Interviewer: The target is a bacterial thioesterase, and these are the two starting sequences.
Target sequence: MAKIAIRGYHLDAYQHVNNARYLEFLEEARWQYFDNISNAAYQELGISFFIVNININYRLPATLGDVIEIKTEVGKIGNTSMTFNQKIVLDGTDKLICDAAITFVILDQKTEKPIKIDDKVKSLLLKEIAK
Starting binder: SPRILSVTITPDPDATPKPYADPSKNFRAMVAALEEVHRRLPRLPDESDLAIRAGGFLFLLRVRREN

Structure prediction before any mutation:
Amino acid sequence: MAKIAIRGYHLDAYQHVNNARYLEFLEEARWQYFDNISNAAYQELGISFFIVNININYRLPATLGDVIEIKTEVGKIGNTSMTFNQKIVLDGTDKLICDAAITFVILDQKTEKPIKIDDKVKSLLLKEIAK
Amino acid sequence: SPRILSVTITPDPDATPKPYADPSKNFRAMVAALEEVHRRLPRLPDESDLAIRAGGFLFLLRVRREN
Repeated sequence: MAKIAIRGYHLDAYQHVNNARYLEFLEEARWQYFDNISNAAYQELGISFFIVNININYRLPATLGDVIEIKTEVGKIGNTSMTFNQKIVLDGTDKLICDAAITFVILDQKTEKPIKIDDKVKSLLLKEIAK
Repeated sequence: SPRILSVTITPDPDATPKPYADPSKNFRAMVAALEEVHRRLPRLPDESDLAIRAGGFLFLLRVRREN
């Protein structure tokens, strides 16, 4: 669960978080989503993630001194693709600042070709590996 | 200033076939796209859908001009 304190260097001339900064916040939260999964298990699968679509909706601005929370969930898992559904709220509230859907194709690291998401890859995505 | 309501980002089909998914490149590309929105702002209607190519990505932005 990622939390970020908004600082002056995040802001644009209108004193709101620059819309491009939300890409970085969303990505950091996706990295943290996998923090509890063994890096060795991840590396042994020999996969990489290739973004094919990002859809972001900006609902409310964040400003200096705000603390935001990024919630990350796995959405649809297709044959070769998967979606993360992410929401950014003002911490401690239900005020929705931003929501996003990030769609990845899962690639073989060596061939760089899409692979079928089998049960082992799916278990990693759902954090069901290494209990 | 323009209000960005939503952005859809895809690899640019006319750029490299496999765009780099480096976070710093996505950020810089979107900064460039936002700068282009500002450059077009005087000619935009009150609400616009824009297509901007930057950094190997295609940005589809829904923009509302706020007076």
Both the structures and the binding outcomes discussed here are computer estimates drawn from predicted interfaces; none has been measured. The first variant carries one mutation, N26Q, in the binder's first helix. What does it do?

Designer: The predicted effect is positive, so N26Q joins the working design. In the starting binder, N26 only grazes the target's L23 and I51. Q26 rests against F50 and I51, and its side chain hydrogen-bonds to the backbone of I51. Glutamine carries the same amide group as asparagine on a longer side chain, and that extra reach probably helps. Elsewhere, the binder's M30 now touches I51, and H38 picks up a hydrogen bond to D12.

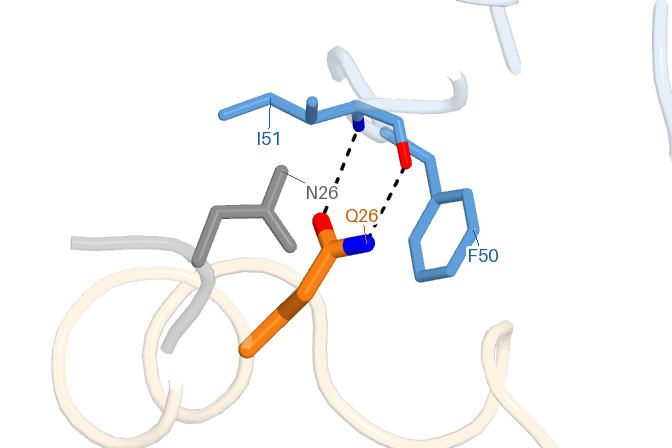
N26Q beside target residues F50 and I51, with the old side chain in gray, the new one in orange and the target's residues in blue. Here and below, any dashes link polar atoms that lie close in one sampled model; only those that persist from model to model count as bonds in the text.

Interviewer: Next comes I4M, in the binder's first strand. How does that variant compare with the working design?

Designer: It is predicted to bind more tightly, and M4 is carried forward. I4 sits against the target's N19 and Y58; M4 gives up both and lies along R59 instead. The neighbors shift too. L5 now packs against Y58, while S6 and T10 form hydrogen bonds to N57 and N53, residues they previously only touched. P11 loses its contact with F50. Methionine is longer and more flexible than isoleucine, which may let it reach R59, but the gain could equally come from the neighbors.

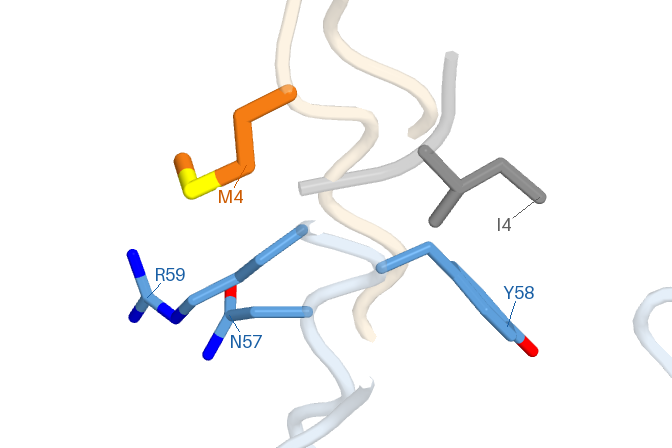
I4M with target residues N57, Y58 and R59.

Interviewer: Now a pair of mutations: V7E in the first strand and F27L in the first helix.

Designer: Computed binding goes down sharply, and the working design stays as it was. E7 keeps the strand's backbone pairing with the target's I56 and even adds a hydrogen bond to Y58. L27 still touches L23 and E27 and gains E24, but it loses the contact F27 had with I51. Farther along the helix, L34 lets go of N19, and H38 loses D12 and N18. The new charge at 7 and the lost aromatic ring at 27 are both plausible causes, and this variant cannot separate them.

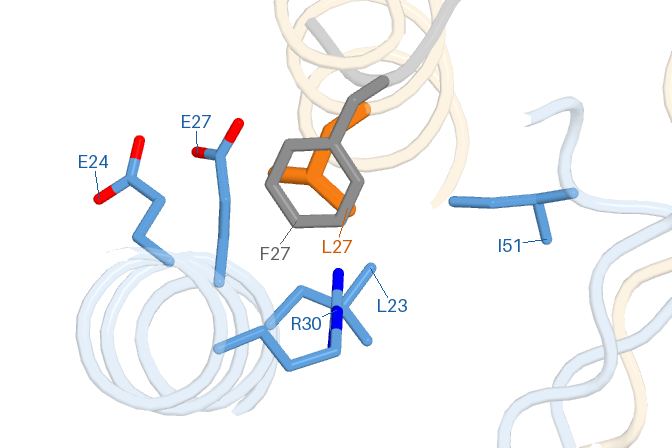
F27L with target residues L23, E24, E27, R30 and I51.

Interviewer: Another pair, then: I9P in the first strand and E35S in the helix.

Designer: This variant is expected to reduce affinity by a large margin, so neither mutation is kept. I9 pairs with the target's I54 through the backbone and packs on it as well; E35 touches A20 and forms a salt bridge with R21. In the variant, neither new residue is placed with any confidence, so there are no new contacts to interpret. Proline fits poorly into paired strands, which makes I9P a likely culprit, though E35S changes at the same time.

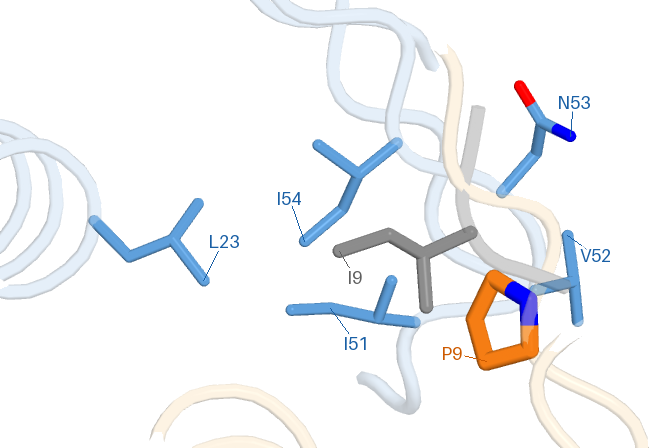
I9P with target residues L23, I51, V52, N53 and I54.

Interviewer: What about L5F in the strand together with F27Y in the helix?

Designer: The prediction barely moves, and the working design is unchanged. F5 keeps its backbone pairing and its packing with the target's Y58, and adds contact with N19. Y27 holds on to L23, E27 and I51, reaches R30, and hydrogen-bonds to the backbone of L23. Nearby, S6 trades its hydrogen bond to N57 for simple packing. Tyrosine preserves the aromatic ring of F27, which may be why the swap is tolerated, but the added contacts bring no predicted benefit.

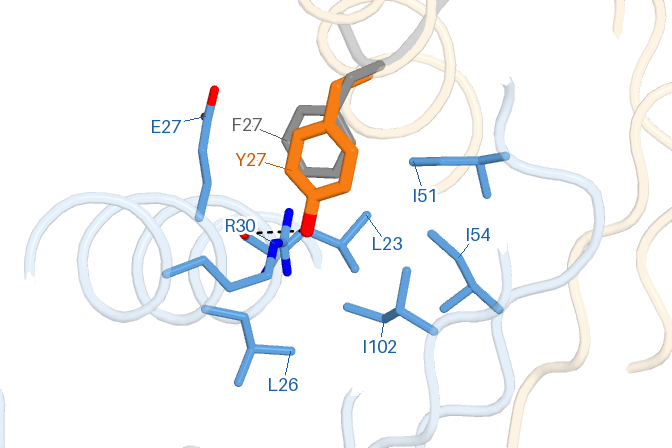
F27Y with target residues L23, L26, E27, R30, I51, I54 and I102.

Interviewer: A21K places a lysine in the loop ahead of the helix. Does that variant change anything?

Designer: Computed binding holds level, and A21 stays. The alanine merely brushes the target's E112. Lysine has the opposite charge to that glutamate, yet K21 settles into no lasting contact with the target. A long, flexible side chain can easily remain in water, which is probably what happens here. Away from the mutation, I9 loses its packing on I54 but keeps its backbone pairing.

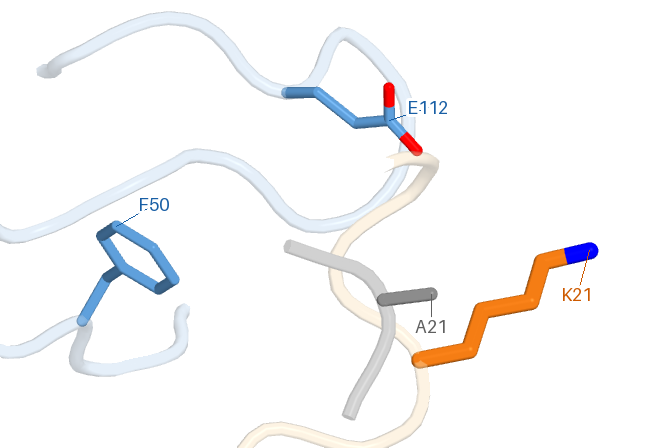
A21K with target residues F50 and E112.

Interviewer: H38D, farther along the helix, exchanges a histidine for an acid. What is the outcome?

Designer: No real difference is predicted, so H38 remains. Its side chain hydrogen-bonds to the target's D12 and N19, including the backbone of N19, and packs on N18 and N19. D38 keeps hydrogen bonds to N18 and N19 but sits near D12, which carries the same negative charge. The hydrogen bonds that remain may offset that repulsion. At the binder's start, S1 gains a backbone hydrogen bond to R59, while R3 packs on R59 despite their matching charges.

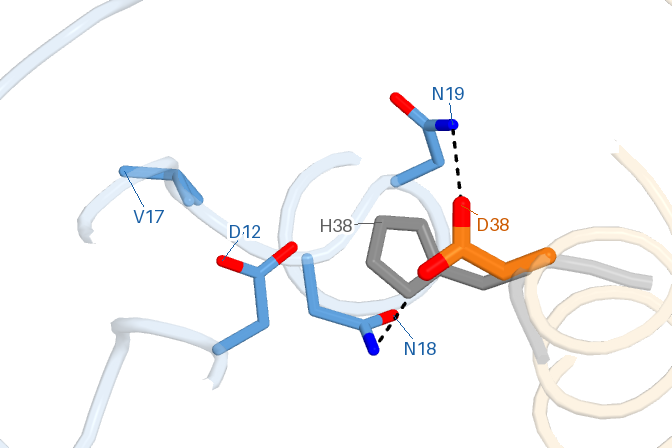
H38D with target residues D12, V17, N18 and N19.

Interviewer: E35D keeps the charge but shortens the side chain. How does it fare?

Designer: It is predicted to bind about as well as the working design, which is left alone. E35 touches the target's A20 and makes a salt bridge with R21. D35 has neither contact and forms a hydrogen bond to N18 instead. Aspartate is one carbon shorter, so it may simply not reach R21. The unchanged prediction suggests that this salt bridge adds little here, or that the new hydrogen bond makes up for it.

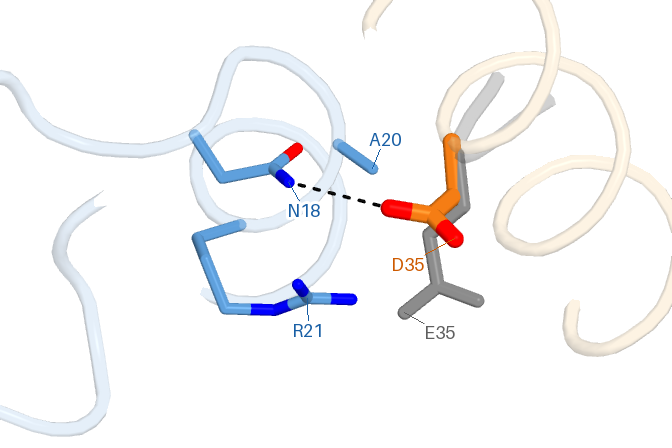
E35D with target residues N18, A20 and R21.

Interviewer: Back in the first strand, T10V removes a hydroxyl group. What follows from that?

Designer: The predicted effect is neutral, and T10 is retained. The threonine hydrogen-bonds to the target's N53. Valine is similar in size but has no polar group in its side chain, so that bond is gone and V10 makes only faint contact with V52 and N53. The N53 bond therefore seems to contribute little to predicted binding.

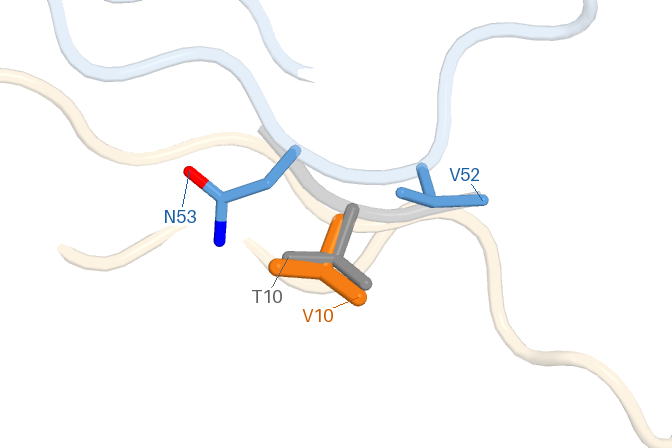
T10V with target residues V52 and N53.

Interviewer: A21V returns to the loop, this time with a greasy side chain.

Designer: Again the prediction stays flat, and the working design keeps its alanine. Where A21 lightly touches the target's E112, V21 packs on Q109. I9 gives up its packing on I54, as it does with lysine at 21. A hydrophobic side chain against a polar glutamine is probably a weak match, so a new contact need not mean a better binder.

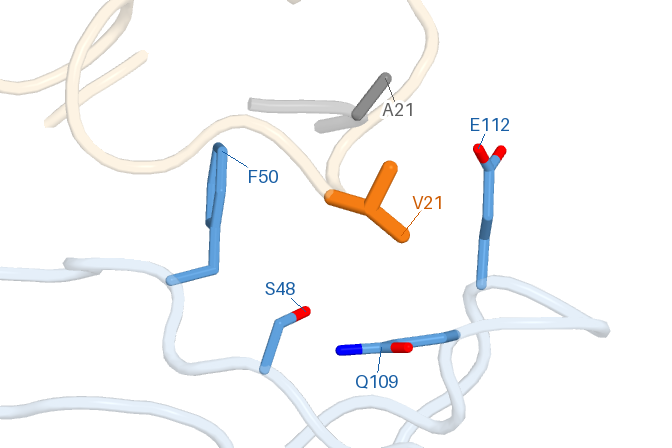
A21V with target residues S48, F50, Q109 and E112.

Interviewer: Then two strand mutations at once, V7I and P11Y.

Designer: The pair is expected to enhance affinity, and both mutations enter the working design. I7 keeps the backbone pairing with the target's I56 and now packs on Y58. P11 only touches V52, whereas Y11 covers F50 and V52 and pairs with V52 through the backbone. I9 gains a backbone hydrogen bond to N53 but loses its packing on I54, and Y20 reaches P114. Larger hydrophobic and aromatic side chains plausibly suit this surface, but the gain cannot be divided between the two.

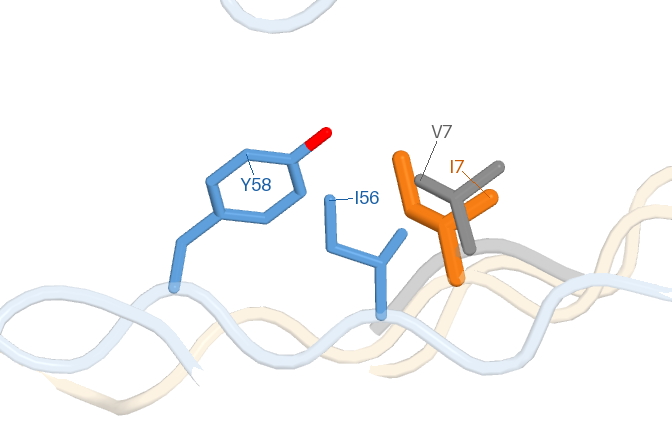
V7I with target residues I56 and Y58.

Interviewer: With those in place, the next variant pairs T10I in the strand with F27H in the helix.

Designer: Computed binding is essentially unchanged, and neither mutation is adopted. I10 loses the hydrogen bond to the target's N53 and barely meets V52 or N53. H27 still touches E27 and I51 and adds a hydrogen bond to E27, but gives up L23. I9 also loses its backbone hydrogen bond to N53, while Y20 gains V105. Histidine is polar yet still aromatic, which may help it stand in for F27.

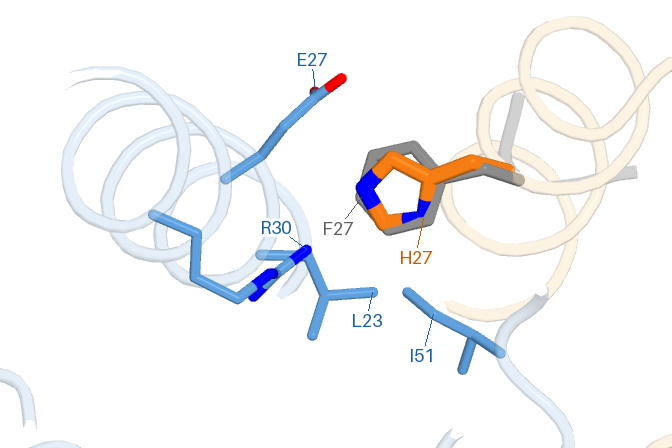
F27H with target residues L23, E27, R30 and I51.

Interviewer: P23Y puts a large ring where the helix begins. Is that variant any different?

Designer: It is predicted to bind more weakly, so P23 stays. The proline packs on the target's F50. Y23 touches E27, W31, I51 and F104 and hydrogen-bonds to E27, which looks richer on paper. Yet Y11 loses V52, Y20 loses F50, and I9 loses its backbone hydrogen bond to N53. The bulk of tyrosine may be disturbing these neighbors, and its own contacts do not appear to compensate.

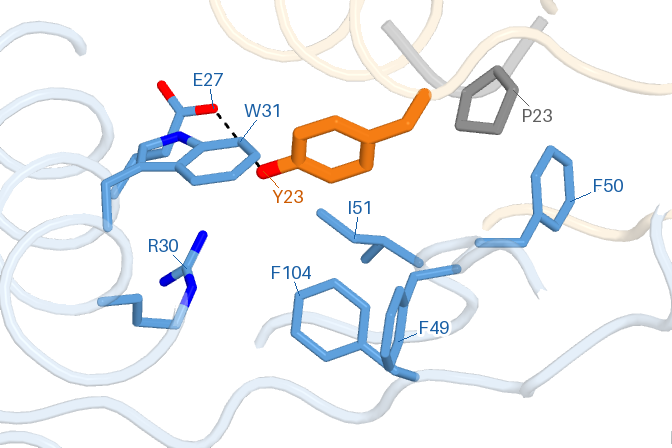
P23Y with target residues E27, R30, W31, F49, F50, I51 and F104.

Interviewer: S6N enlarges a polar side chain in the first strand. What is the verdict?

Designer: The prediction shows no meaningful shift, and S6 is kept. The serine hydrogen-bonds to the target's N57. N6 does so too, and its side chain adds hydrogen bonds to N55 and to the backbone of I56. In the same variant, however, T8 loses its own hydrogen bond to N55. One polar contact may largely be replacing another.

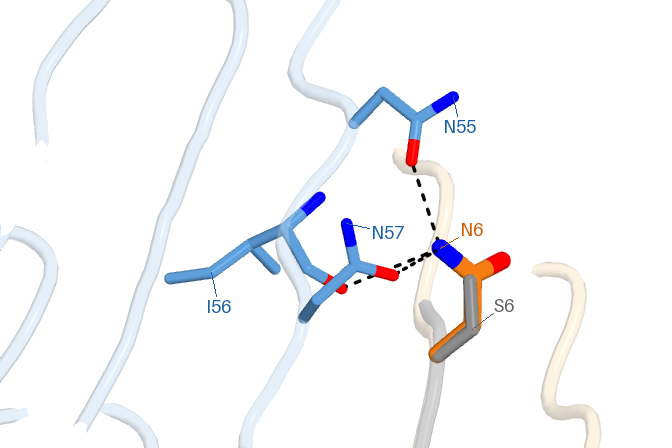
S6N with target residues N55, I56 and N57.

Interviewer: Two more strand positions change together in T8S and Y11I.

Designer: The predicted effect is negative, and the working design keeps T8 and Y11. S8 retains the hydrogen bond to the target's N55. I11 still pairs with V52 through the backbone, packs on F50 and V52, and even adds I51. Y20 swaps P114 for E112. The listed contacts do not explain the drop. Losing the aromatic ring at 11 is one possible reason, but T8S changes alongside it.

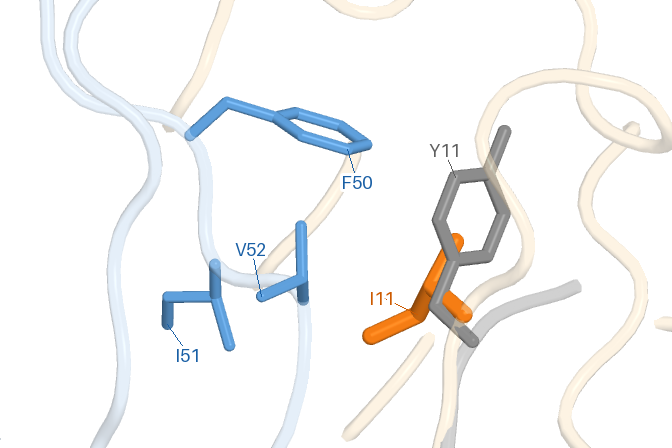
Y11I with target residues F50, I51 and V52.

Interviewer: And Q26D with L34F, both in the helix?

Designer: Affinity is expected to fall, so Q26 and L34 remain. D26 still packs on the target's F50 but loses the side-chain hydrogen bond to the backbone of I51. F34 touches A20, L23 and I56 but no longer N19. In the strand, Y11 loses its backbone pairing with V52, and T10 exchanges N53 for the backbone of V52. Aspartate is shorter than glutamine and charged, which may cost it the I51 bond, but the share due to L34F is unknown.

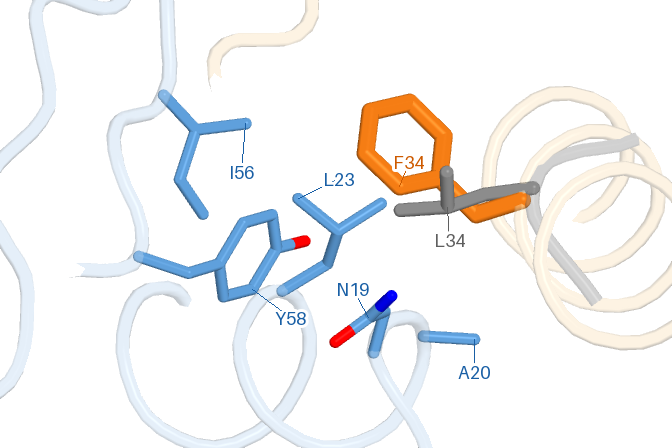
L34F with target residues N19, A20, L23, I56 and Y58.

Interviewer: Where does that leave the working design?

Designer: The overall best carries I4M, V7I, P11Y and N26Q, and is predicted to bind far more tightly than the starting binder.
Final design: SPRMLSITITYDPDATPKPYADPSKQFRAMVAALEEVHRRLPRLPDESDLAIRAGGFLFLLRVRREN

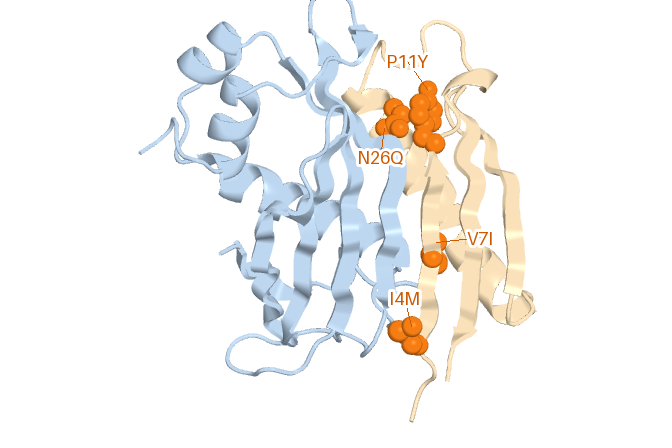
The whole final complex, with the target in pale blue, the binder in pale orange and the side chains that differ from the start as orange spheres.

Interviewer: So what does this target want from a binder?

Designer: The predictions favor a strand that pairs with the target's edge from V52 to Y58, beside a helix that covers L23, E27, F50 and I51.

In the strand, 5, 7, 9 and 11 carry the backbone pairing. The predictions favor hydrophobic side chains at 5 and 7, with phenylalanine tolerated at 5 when paired with F27Y. Methionine is preferred over isoleucine at 4. Tyrosine looks best at 11, since it arrives in a gain and its replacement by isoleucine comes with a loss, though other mutations are present both times. Proline at 9 and glutamate at 7 are best avoided, again with the caution that each was tested in a pair.

In the helix, 26 wants a side chain long enough to reach the backbone of I51: glutamine beats asparagine on its own, and aspartate does poorly alongside L34F. An aromatic ring seems to suit 27, where tyrosine and histidine are tolerated in pairs and leucine appears in a poor one. Compact proline is favored over tyrosine at 23.

Positions 6, 10, 21, 35 and 38 are more forgiving of the changes tried, although serine at 35 appears only beside I9P. The broader lesson is that an added contact is not automatically a gain: P23Y makes several and is still predicted to bind more weakly.